Researcher: The target is a RidA family protein from Pseudomonadota: MTIERIRVKTRSSPVLRHNDTVYLTGQIGEGATVTEQTKSCLARIDALLAEVGTDKRHLLQATIWLADMGDYDAVNEVWDAWVPEGCAPVRSCGEVSVLDPNSRVEIIIIAAMPAA

The starting antibody Fv, numbered sequentially along each chain, is: VH: DVQLQESGPSLVKPSQTLSLTCSVTGDSISRKYWSWIRKFPGNRLEYMGYVDSRGTTYYNPSLKSRISITRDTSKNQYYLDLNSVTTEDTATYYCANLQLDYWGQGTLVTVSA VL: DIVLTQSPATLSVTPGNSVSLSCRASQSVINWLHWYQQKSHESPRLLIKFASRLYSGIPSRFSGSGSGTDFTLSINSVETEDFGMYFCQQRWSDPLTFGGGTKLEIK

Predicted starting complex, target first:
């Protein structure tokens, strides 16, 4: 069993692969609204998954942190548009007080590599 | 479940402020987003803007600084103010949620001397 | 602003026949295209979300297809209650915009 750490930093690894499982550090996005931030965040996730040879059809788990649960519907609108039919991961969404000061959403992804 | 109802004057004179109220029942407005939309004569729909769960607003640039959307969570109501109206602001005004799947019945506002 | 062009402007149909309504976007909206019905003196009613996803409580004779810039609403076996206005709507890019509508009327 091997652990591959991509662009490892002092405190964290942005991307980690262990066997057929890929772990992303929490992703945030840019934008004036939570909708824009979520679109940006999911675009960054798409890029990271593609870089390691997988995609959003292979999601295993998603954790969504919100600064305010009042943004739940706005984030879900973007999320629901993004997730391919039949490929929804297990998902938890909750309010946290430790988000980056300018971020209203952070998304944490675990994904599988495609089958051989 | 969620019901929205618009109220306010049906006639407003040019240069005045158009002020409408949306009363929401079946849910609290305090942790959700709420929208205003209008339909002009001739069936053209225009999205006007929303107020978010923090009271922060998004406005359609076409309305520039004429529009104000506010809320009163203790009354479970949110409001539209449209300043300096002209006859071109004559329309049916709707309140709705963010996803535009719950709408009020609409209220016709005529701008006329 | 993203312009949504609906065609035809008016569509006359005998109940029982099937119809298709077109919506074309001036630039890609991916799958962020929704369809609404509005009858006289009623508020708009959501039919289809995200191009093809039937909204809860909407009859299965309604269906949607397309992606990017070209979208279609189909009504199989039109019923008398289906006559009215139909609008497409996008929220891929702010401001949110609606199409000009298609009037579905009895032939």
């Amino acid at each position: 069993m091997t652990i591959e750490r991509i662009r490892v930093k002092t405190r964290s690894s942005p991307v980690l692969r262990h066997n057929d499982t890929v772990y992303l550090t929490g992703q945030i996005g840019e934008g004036a609204t939570v909708t824009e931030q979520t679109k940006s965040c999911l675009a960054r996730i798409d890029a990271l998954l593609a870089e390691v040879g997988t995609d959003k059809r292979h999601l295993l788990q998603a954790t969504i942190w919100l600064a305010d649960m009042g943004d739940y519907d706005a984030v879900n609108e973007v999320w629901d548009a993004w997730v391919p039919e039949g490929c929804a991961p297990v998902r938890s969404c909750g309010e946290v007080s430790v988000l980056d000061p300018n971020s209203r959403v952070e998304i944490i992804i675990i994904a599988a590599m495609p089958a051989a | 479940d969620v019901q929205l109802q618009e109220s306010g004057p049906s006639l407003v004179k040019p240069s005045q402020t158009l002020s409408l109220t949306c009363s929401v029942t079946g849910d609290s407005i305090s942790r959700k987003y709420w929208s205003w939309i209008r339909k002009f004569p001739g069936n053209r729909l225009e999205y006007m803007g929303y107020v978010d769960s923090r009271g922060t607003t998004y406005y359609n640039p076409s309305l520039k600084s004429r529009i104000s959307i506010t809320r009163d969570t203790s009354k479970n109501q949110y409001y539209l103010d449209l300043n300096s109206v002209t006859t071109e602001d004559t329309a049916t005004y709707y309140c709705a949620n963010l996803q535009l799947d719950y709408w009020g019945q609409g209220t016709l506002v005529t701008v006329s001397a | 602003d993203i312009v949504l062009t609906q065609s035809p402007a008016t569509l006359s149909v005998t109940p029982g026949n099937s119809v298709s309504l077109s919506c074309r976007a001036s630039q890609s909206v991916i799958n962020w295209l929704h369809w609404y019905q509005q009858k006289s003196h009623e508020s708009p009613r959501l039919l289809i979300k995200f191009a093809s996803r039937l909204y809860s409580g909407i009859p299965s004779r309604f269906s949607g297809s397309g992606s990017g810039t070209d979208f279609t609403l189909s009504i199989n076996s039109v019923e008398t209650e289906d006559f009215g206005m139909y609008f497409c709507q996008q929220r891929w890019s702010d401001p949110l915009t609606f199409g000009g509508g298609t009037k579905l009327e009895i032939k």

Modeller: Every structure and binding outcome here is a computed prediction, not a measurement.

Researcher: The first candidate combines heavy-chain Q99Y with light-chain W32Y. The CDR-H3 glutamine hydrogen-bonds to target D73, and the CDR-L1 tryptophan lies against target K39, E77, V78 and A81. What happens?

Modeller: It is predicted to bind far more weakly, with no reliable pose to explain why. The starting design remains the parent sequence, which changes only when a candidate improves on it.

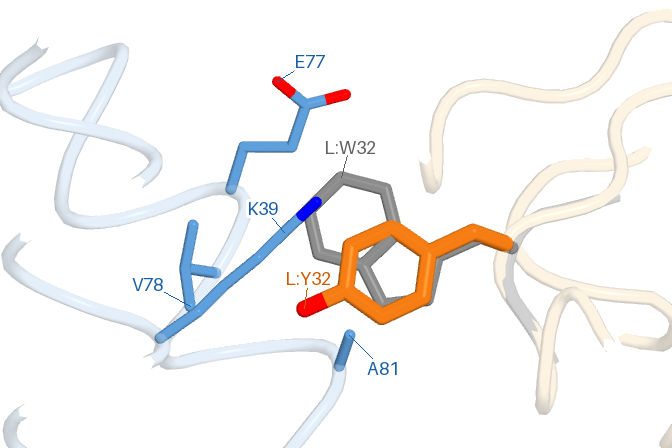
Light-chain W32Y beside target K39, E77, V78 and A81, with the old side chain gray, the new one orange and target residues blue. Throughout, dashed lines are the polar contacts of just the one model drawn; the text follows the consensus of the predictions, so the two can differ.

Researcher: What about light-chain W32R/R91V? R91, in CDR-L3, forms a salt bridge with target E77.

Modeller: Predicted binding is much weaker, and the placement is uncertain. Giving up a broad aromatic face and a charge pair together may cost too much.

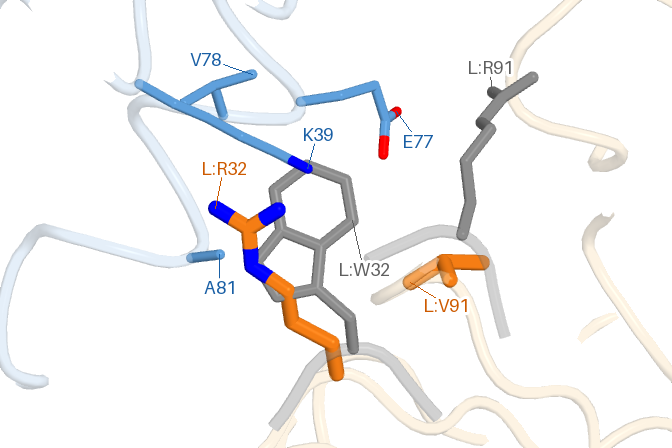
Light-chain W32R/R91V near target K39, E77, V78 and A81.

Researcher: Heavy-chain R31K/L98Y? R31, in CDR-H1, pairs with target D68 and E95, while L98 rests on target A74.

Modeller: It is predicted to bind about as tightly as the parent sequence and is not kept. Lysine retains only the D68 bridge; tyrosine stays on A74 and hydrogen-bonds to target T35. Loss and gain may cancel.

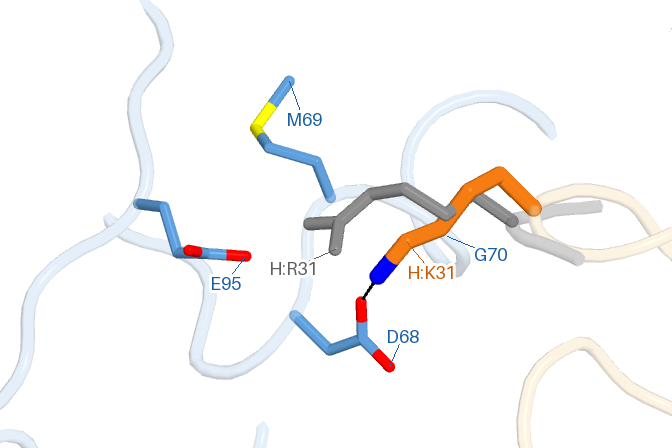
Heavy-chain R31K with target D68, M69, G70 and E95.

Researcher: Take heavy-chain S30T/Y33S with light-chain W32F. S30 has no lasting contact, Y33 hydrogen-bonds to target D71 and leans on A74, and W32 covers the patch around target V78.

Modeller: This one is predicted to bind more weakly. Neither new heavy-chain residue engages the target, phenylalanine misses target E77, and heavy-chain R31 and R54 lose salt bridges. Small gains elsewhere apparently cannot compensate.

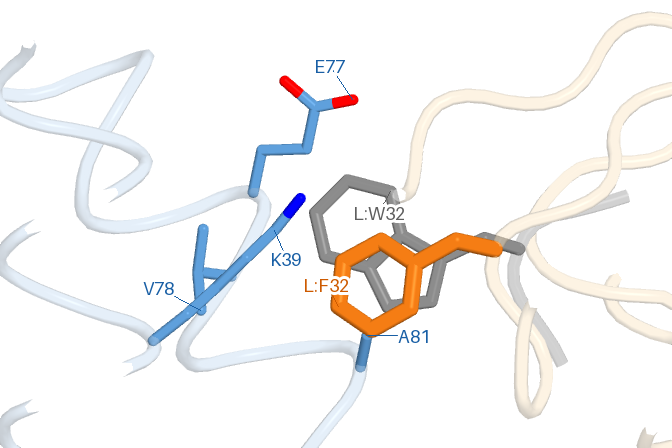
Light-chain W32F against target K39, E77, V78 and A81.

Researcher: And heavy-chain R31M/R54L? Both arginines pair with target D68, though R54, in CDR-H2, also sits near the positive target R104.

Modeller: The prediction is far weaker binding, without a trustworthy pose. Neutral side chains cannot form those salt bridges, which plausibly outweighs any relief from repulsion.

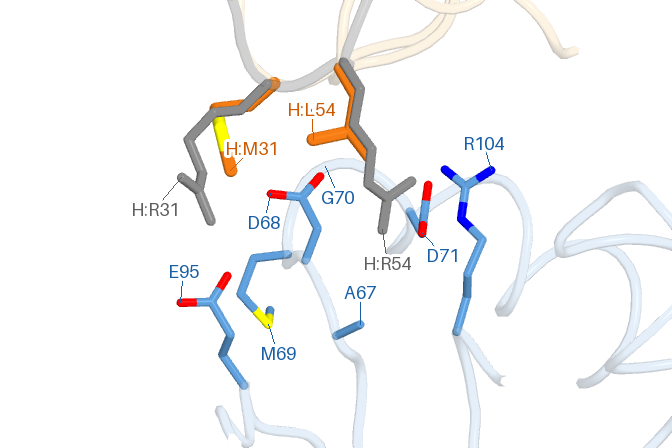
Heavy-chain R31M/R54L amid target residues including D68, E95 and R104.

Researcher: Next is heavy-chain L98N with light-chain W32I/W92Y. L98 touches target A74, while both tryptophans lie against target K39, with W92 also hydrogen-bonding to it through the backbone.

Modeller: It is expected to bind much more weakly. No dependable complex emerges, so lost nonpolar surface is only a possible cause.

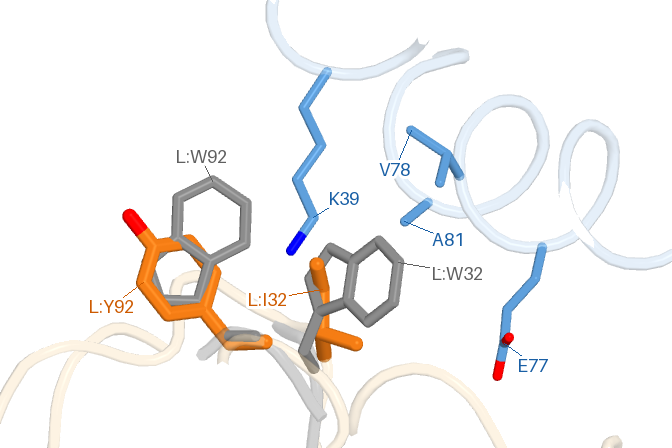
Light-chain W32I/W92Y by target K39, E77, V78 and A81.

Researcher: How does heavy-chain Y50T fare with light-chain R53G/W92Y? Y50 grazes target T33, R53 in CDR-L2 hydrogen-bonds to the backbone of target D80, and W92 holds target K39.

Modeller: It is predicted to bind more weakly. Threonine and glycine lose their contacts, and tyrosine keeps only the backbone bond to K39. Heavy-chain S53 also releases target D68, so the cost is probably shared.

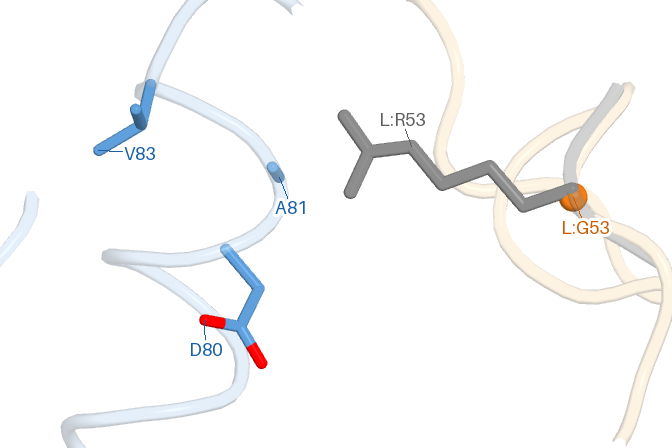
Light-chain R53G near target D80, A81 and V83.

Researcher: Consider heavy-chain Q99Y with light-chain F50L. Q99 bonds to target D73, and F50 sits against target E77 and A81.

Modeller: This candidate is predicted to bind more tightly and becomes the parent sequence. Tyrosine hydrogen-bonds to the side chain and backbone of D73 and extends over E77. Leucine contacts target D80 and A81, and light-chain R91 now lies against E77 too. The pair may fit this helix better, though neither substitution is isolated.

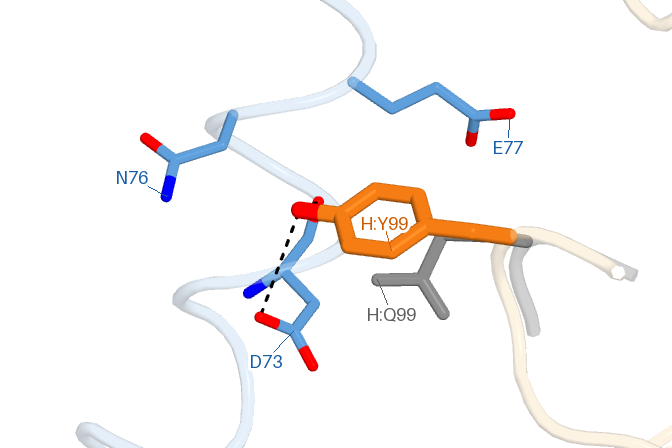
Heavy-chain Q99Y with target D73, N76 and E77.

Researcher: From there, heavy-chain K32R with light-chain W32Y? The lysine now just brushes target G70 and D73, and the tryptophan still spans target K39, E77, V78 and A81.

Modeller: Binding is predicted to be far weaker. Arginine scarcely reaches D73, tyrosine keeps only K39 and A81, and heavy-chain R31 loses both salt bridges. Contacts thinning on both chains may be responsible.

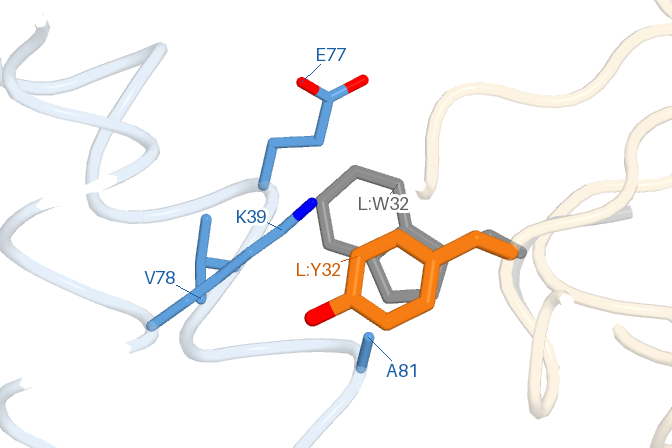
Light-chain W32Y facing target K39, E77, V78 and A81.

Researcher: What of light-chain W32Y/Y55F? W32 covers that same patch, while Y55 has no consistent target contact.

Modeller: It too is predicted to bind much more weakly. Y32 touches target V78 and A81 and hydrogen-bonds to the V78 backbone, but leaves K39 and E77. F55 stays clear, and light-chain D94 approaches target E36. Reduced coverage and charge repulsion could both contribute.

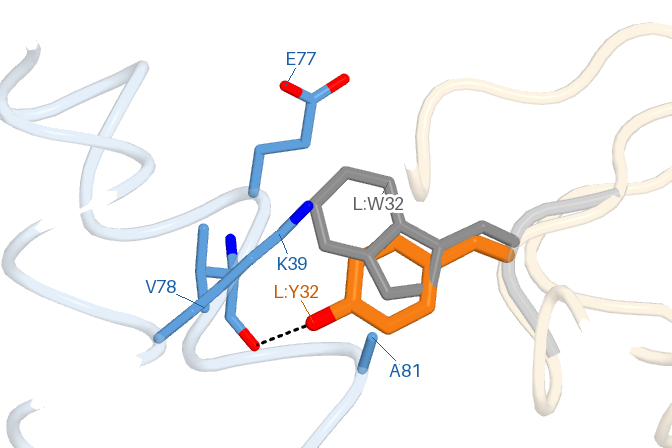
Light-chain W32Y alongside target K39, E77, V78 and A81.

Researcher: Suppose heavy-chain K32R joins light-chain W32Y/D94E. K32 skims target G70 and D73, W32 fills its usual patch, and D94 is currently out of contact.

Modeller: Far weaker binding is predicted. Arginine bridges to D73, but heavy-chain R31 loses its bridges and Y99 a hydrogen bond to D73. Tyrosine 32 keeps only target K39 and A81, and glutamate nears the like-charged target E36. One new bridge seems insufficient.

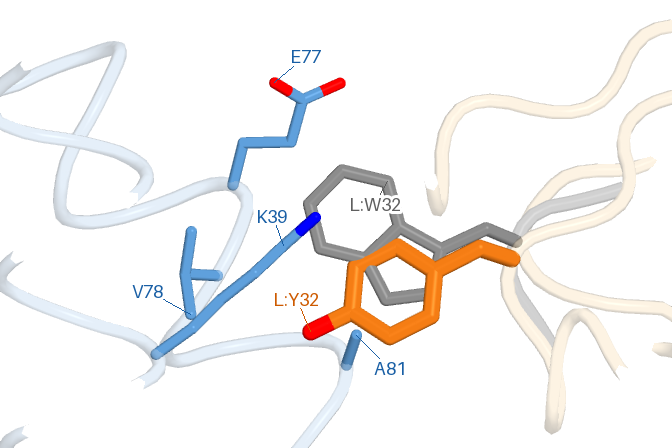
Light-chain W32Y and target K39, E77, V78 and A81.

Researcher: And heavy-chain Y33E with light-chain W32F/L50F? Y33 engages target D71 and A74, while W32 and L50 meet at target A81.

Modeller: It is predicted to bind much more weakly, with no credible pose. A glutamate near target D71 could be repelled, but the three substitutions cannot be separated.

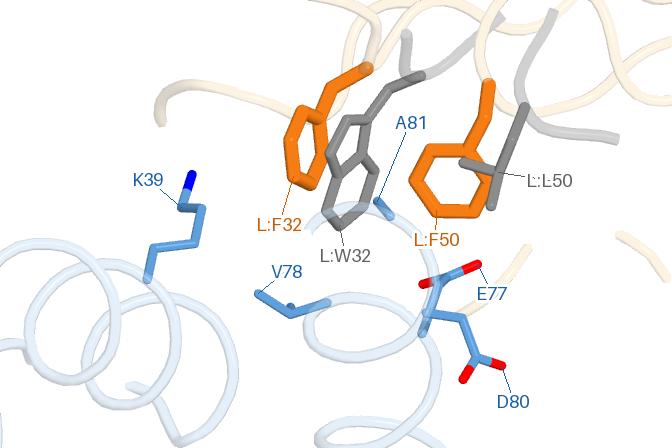
Light-chain W32F/L50F with target K39, E77, V78, D80 and A81.

Researcher: Heavy-chain R31S with light-chain R91G? R31 pairs with target D68 and E95, and R91 with target E77.

Modeller: The modelled binding is weaker. Serine only grazes target G70, and glycine target K39. Removing positive charges from this acidic surface is the likely cost.

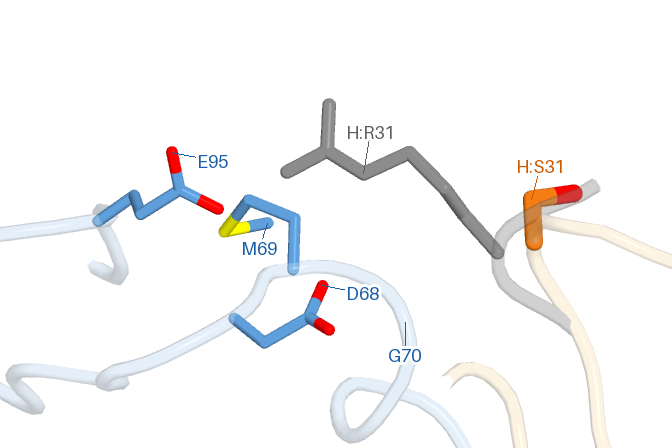
Heavy-chain R31S near target D68, M69, G70 and E95.

Researcher: Now heavy-chain D101G with light-chain W32Y. D101, in CDR-H3, has no stable target contact; W32 lies across target K39, E77, V78 and A81.

Modeller: It is predicted to bind more tightly, making it the new parent sequence. Tyrosine keeps K39 and A81, and glycine makes no contact. However, heavy-chain L98 withdraws, Y99 reaches target A74 while losing its bond to the D73 backbone, L100 meets target D73, and S53 bonds to target D71. Since earlier W32Y candidates fared poorly, glycine may help by letting the loop resettle or removing a negative charge, though it never appears alone.

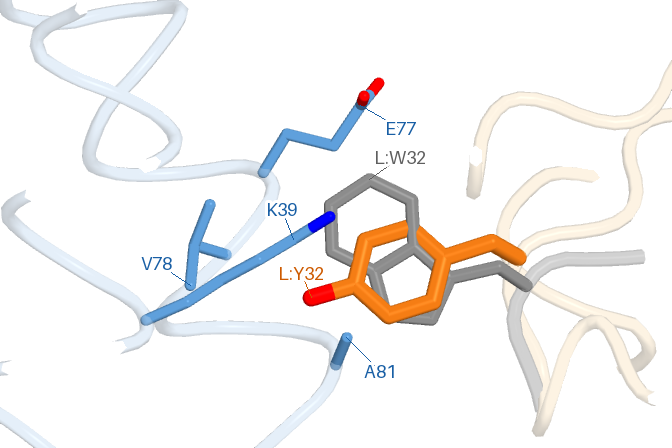
Light-chain W32Y set against target K39, E77, V78 and A81.

Researcher: What about heavy-chain Y99F with light-chain N31Y/Y32N? Y99 covers target D73, A74 and E77, N31 hydrogen-bonds to the backbone of target A81, and Y32 touches target K39 and A81.

Modeller: This is predicted to bind far more weakly. Phenylalanine preserves the contacts at 99, but Y31 loses the hydrogen bond and N32 hardly reaches the target. That points toward the CDR-L1 changes, despite a new bridge from light-chain R53 to target D80.

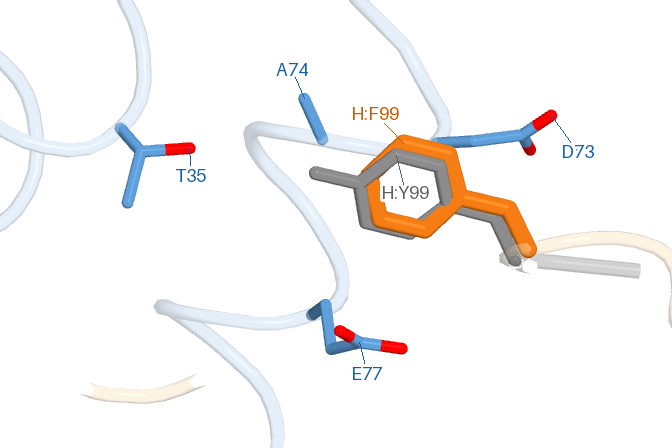
Heavy-chain Y99F with target T35, D73, A74 and E77.

Researcher: Then heavy-chain K32R/L98T with light-chain Y55F? K32 now only brushes target G70, and neither L98 nor Y55 holds a contact.

Modeller: Tighter binding is predicted, and this becomes the parent sequence. Arginine bridges to target D73 and heavy-chain Y58 meets target T33, while T98 and F55 stay clear. Heavy-chain R31 loses its bridges, and S53 its bond to target D71. A similar exchange of bridges accompanied weaker predicted binding earlier, so contacts alone don't explain the gain.

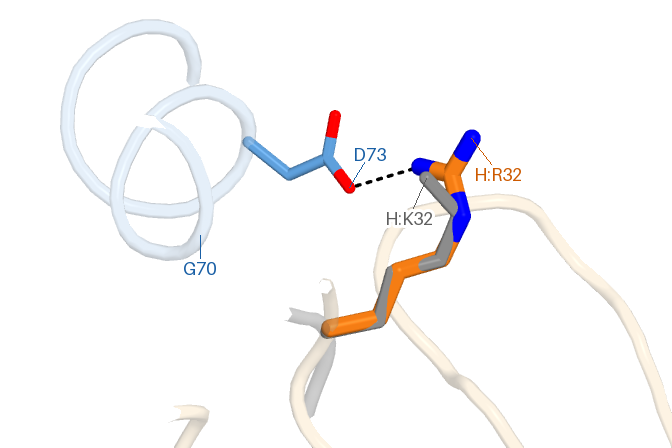
Heavy-chain K32R beside target G70 and D73.

Researcher: And heavy-chain D52G/L100V with light-chain R91L? D52 pairs with target R104, L100 rests on target D73, and R91 bridges to target E77.

Modeller: It is predicted to bind much more weakly, and its position is unresolved. Removing salt bridges from both chains is a plausible cause.

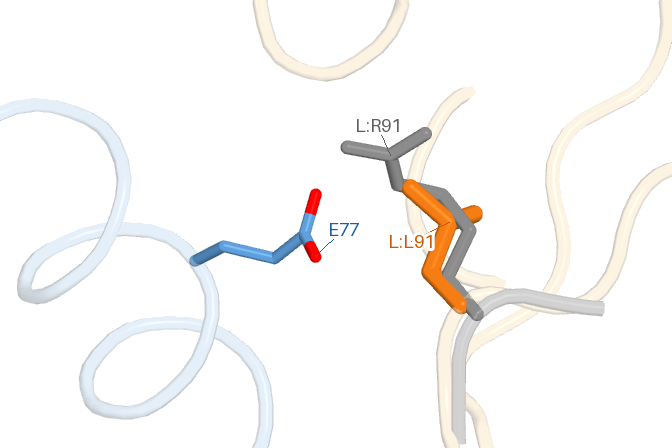
Light-chain R91L, laid onto the parent sequence's pose, near target E77.

Researcher: Which design comes out best overall?

Modeller: The one carrying heavy-chain K32R/L98T/Q99Y/D101G and light-chain W32Y/F50L/Y55F. It has a confident modelled interface and is predicted to bind far more tightly than the start: VH: DVQLQESGPSLVKPSQTLSLTCSVTGDSISRRYWSWIRKFPGNRLEYMGYVDSRGTTYYNPSLKSRISITRDTSKNQYYLDLNSVTTEDTATYYCANTYLGYWGQGTLVTVSA VL: DIVLTQSPATLSVTPGNSVSLSCRASQSVINYLHWYQQKSHESPRLLIKLASRLFSGIPSRFSGSGSGTDFTLSINSVETEDFGMYFCQQRWSDPLTFGGGTKLEIK

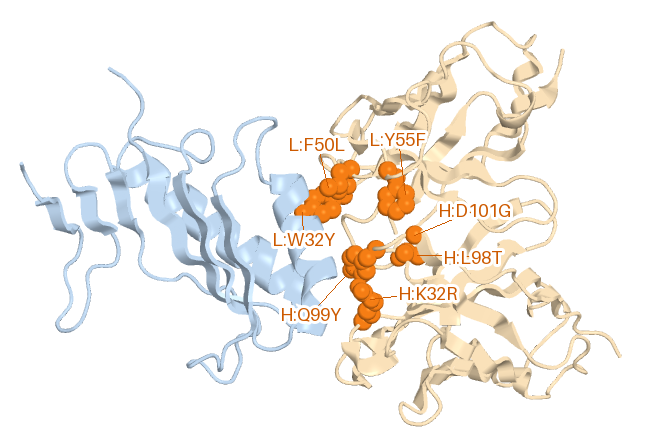
The final complex, with the target pale blue, the binder pale orange and side chains that differ from the start as orange spheres.

Researcher: What does this target want from a binder?

Modeller: The predictions favor positive and hydrogen-bonding side chains facing its acidic surface. Heavy-chain R32 pairs with target D73, heavy-chain R54 with target D68 and D71, and light-chain R91 with target E77. Heavy-chain D52 answers target R104. Heavy-chain Y33 and S53 hydrogen-bond to target D71 and D68, while light-chain N31 and R53 bond to the target backbone at A81 and D80.

They also favor aromatic cover: heavy-chain Y99 over target D73, A74 and E77, and light-chain Y32 and W92 around target K39, with light-chain L50 beside target A81.

They disfavor stripping out salt bridges, replacing heavy-chain Y33 with a small or acidic residue, or losing the ring at light-chain 32, and perhaps bringing acids near target E36. These preferences are inferred from combined substitutions, and context matters: light-chain W32Y and heavy-chain K32R each appear in both tighter and much weaker predicted binders.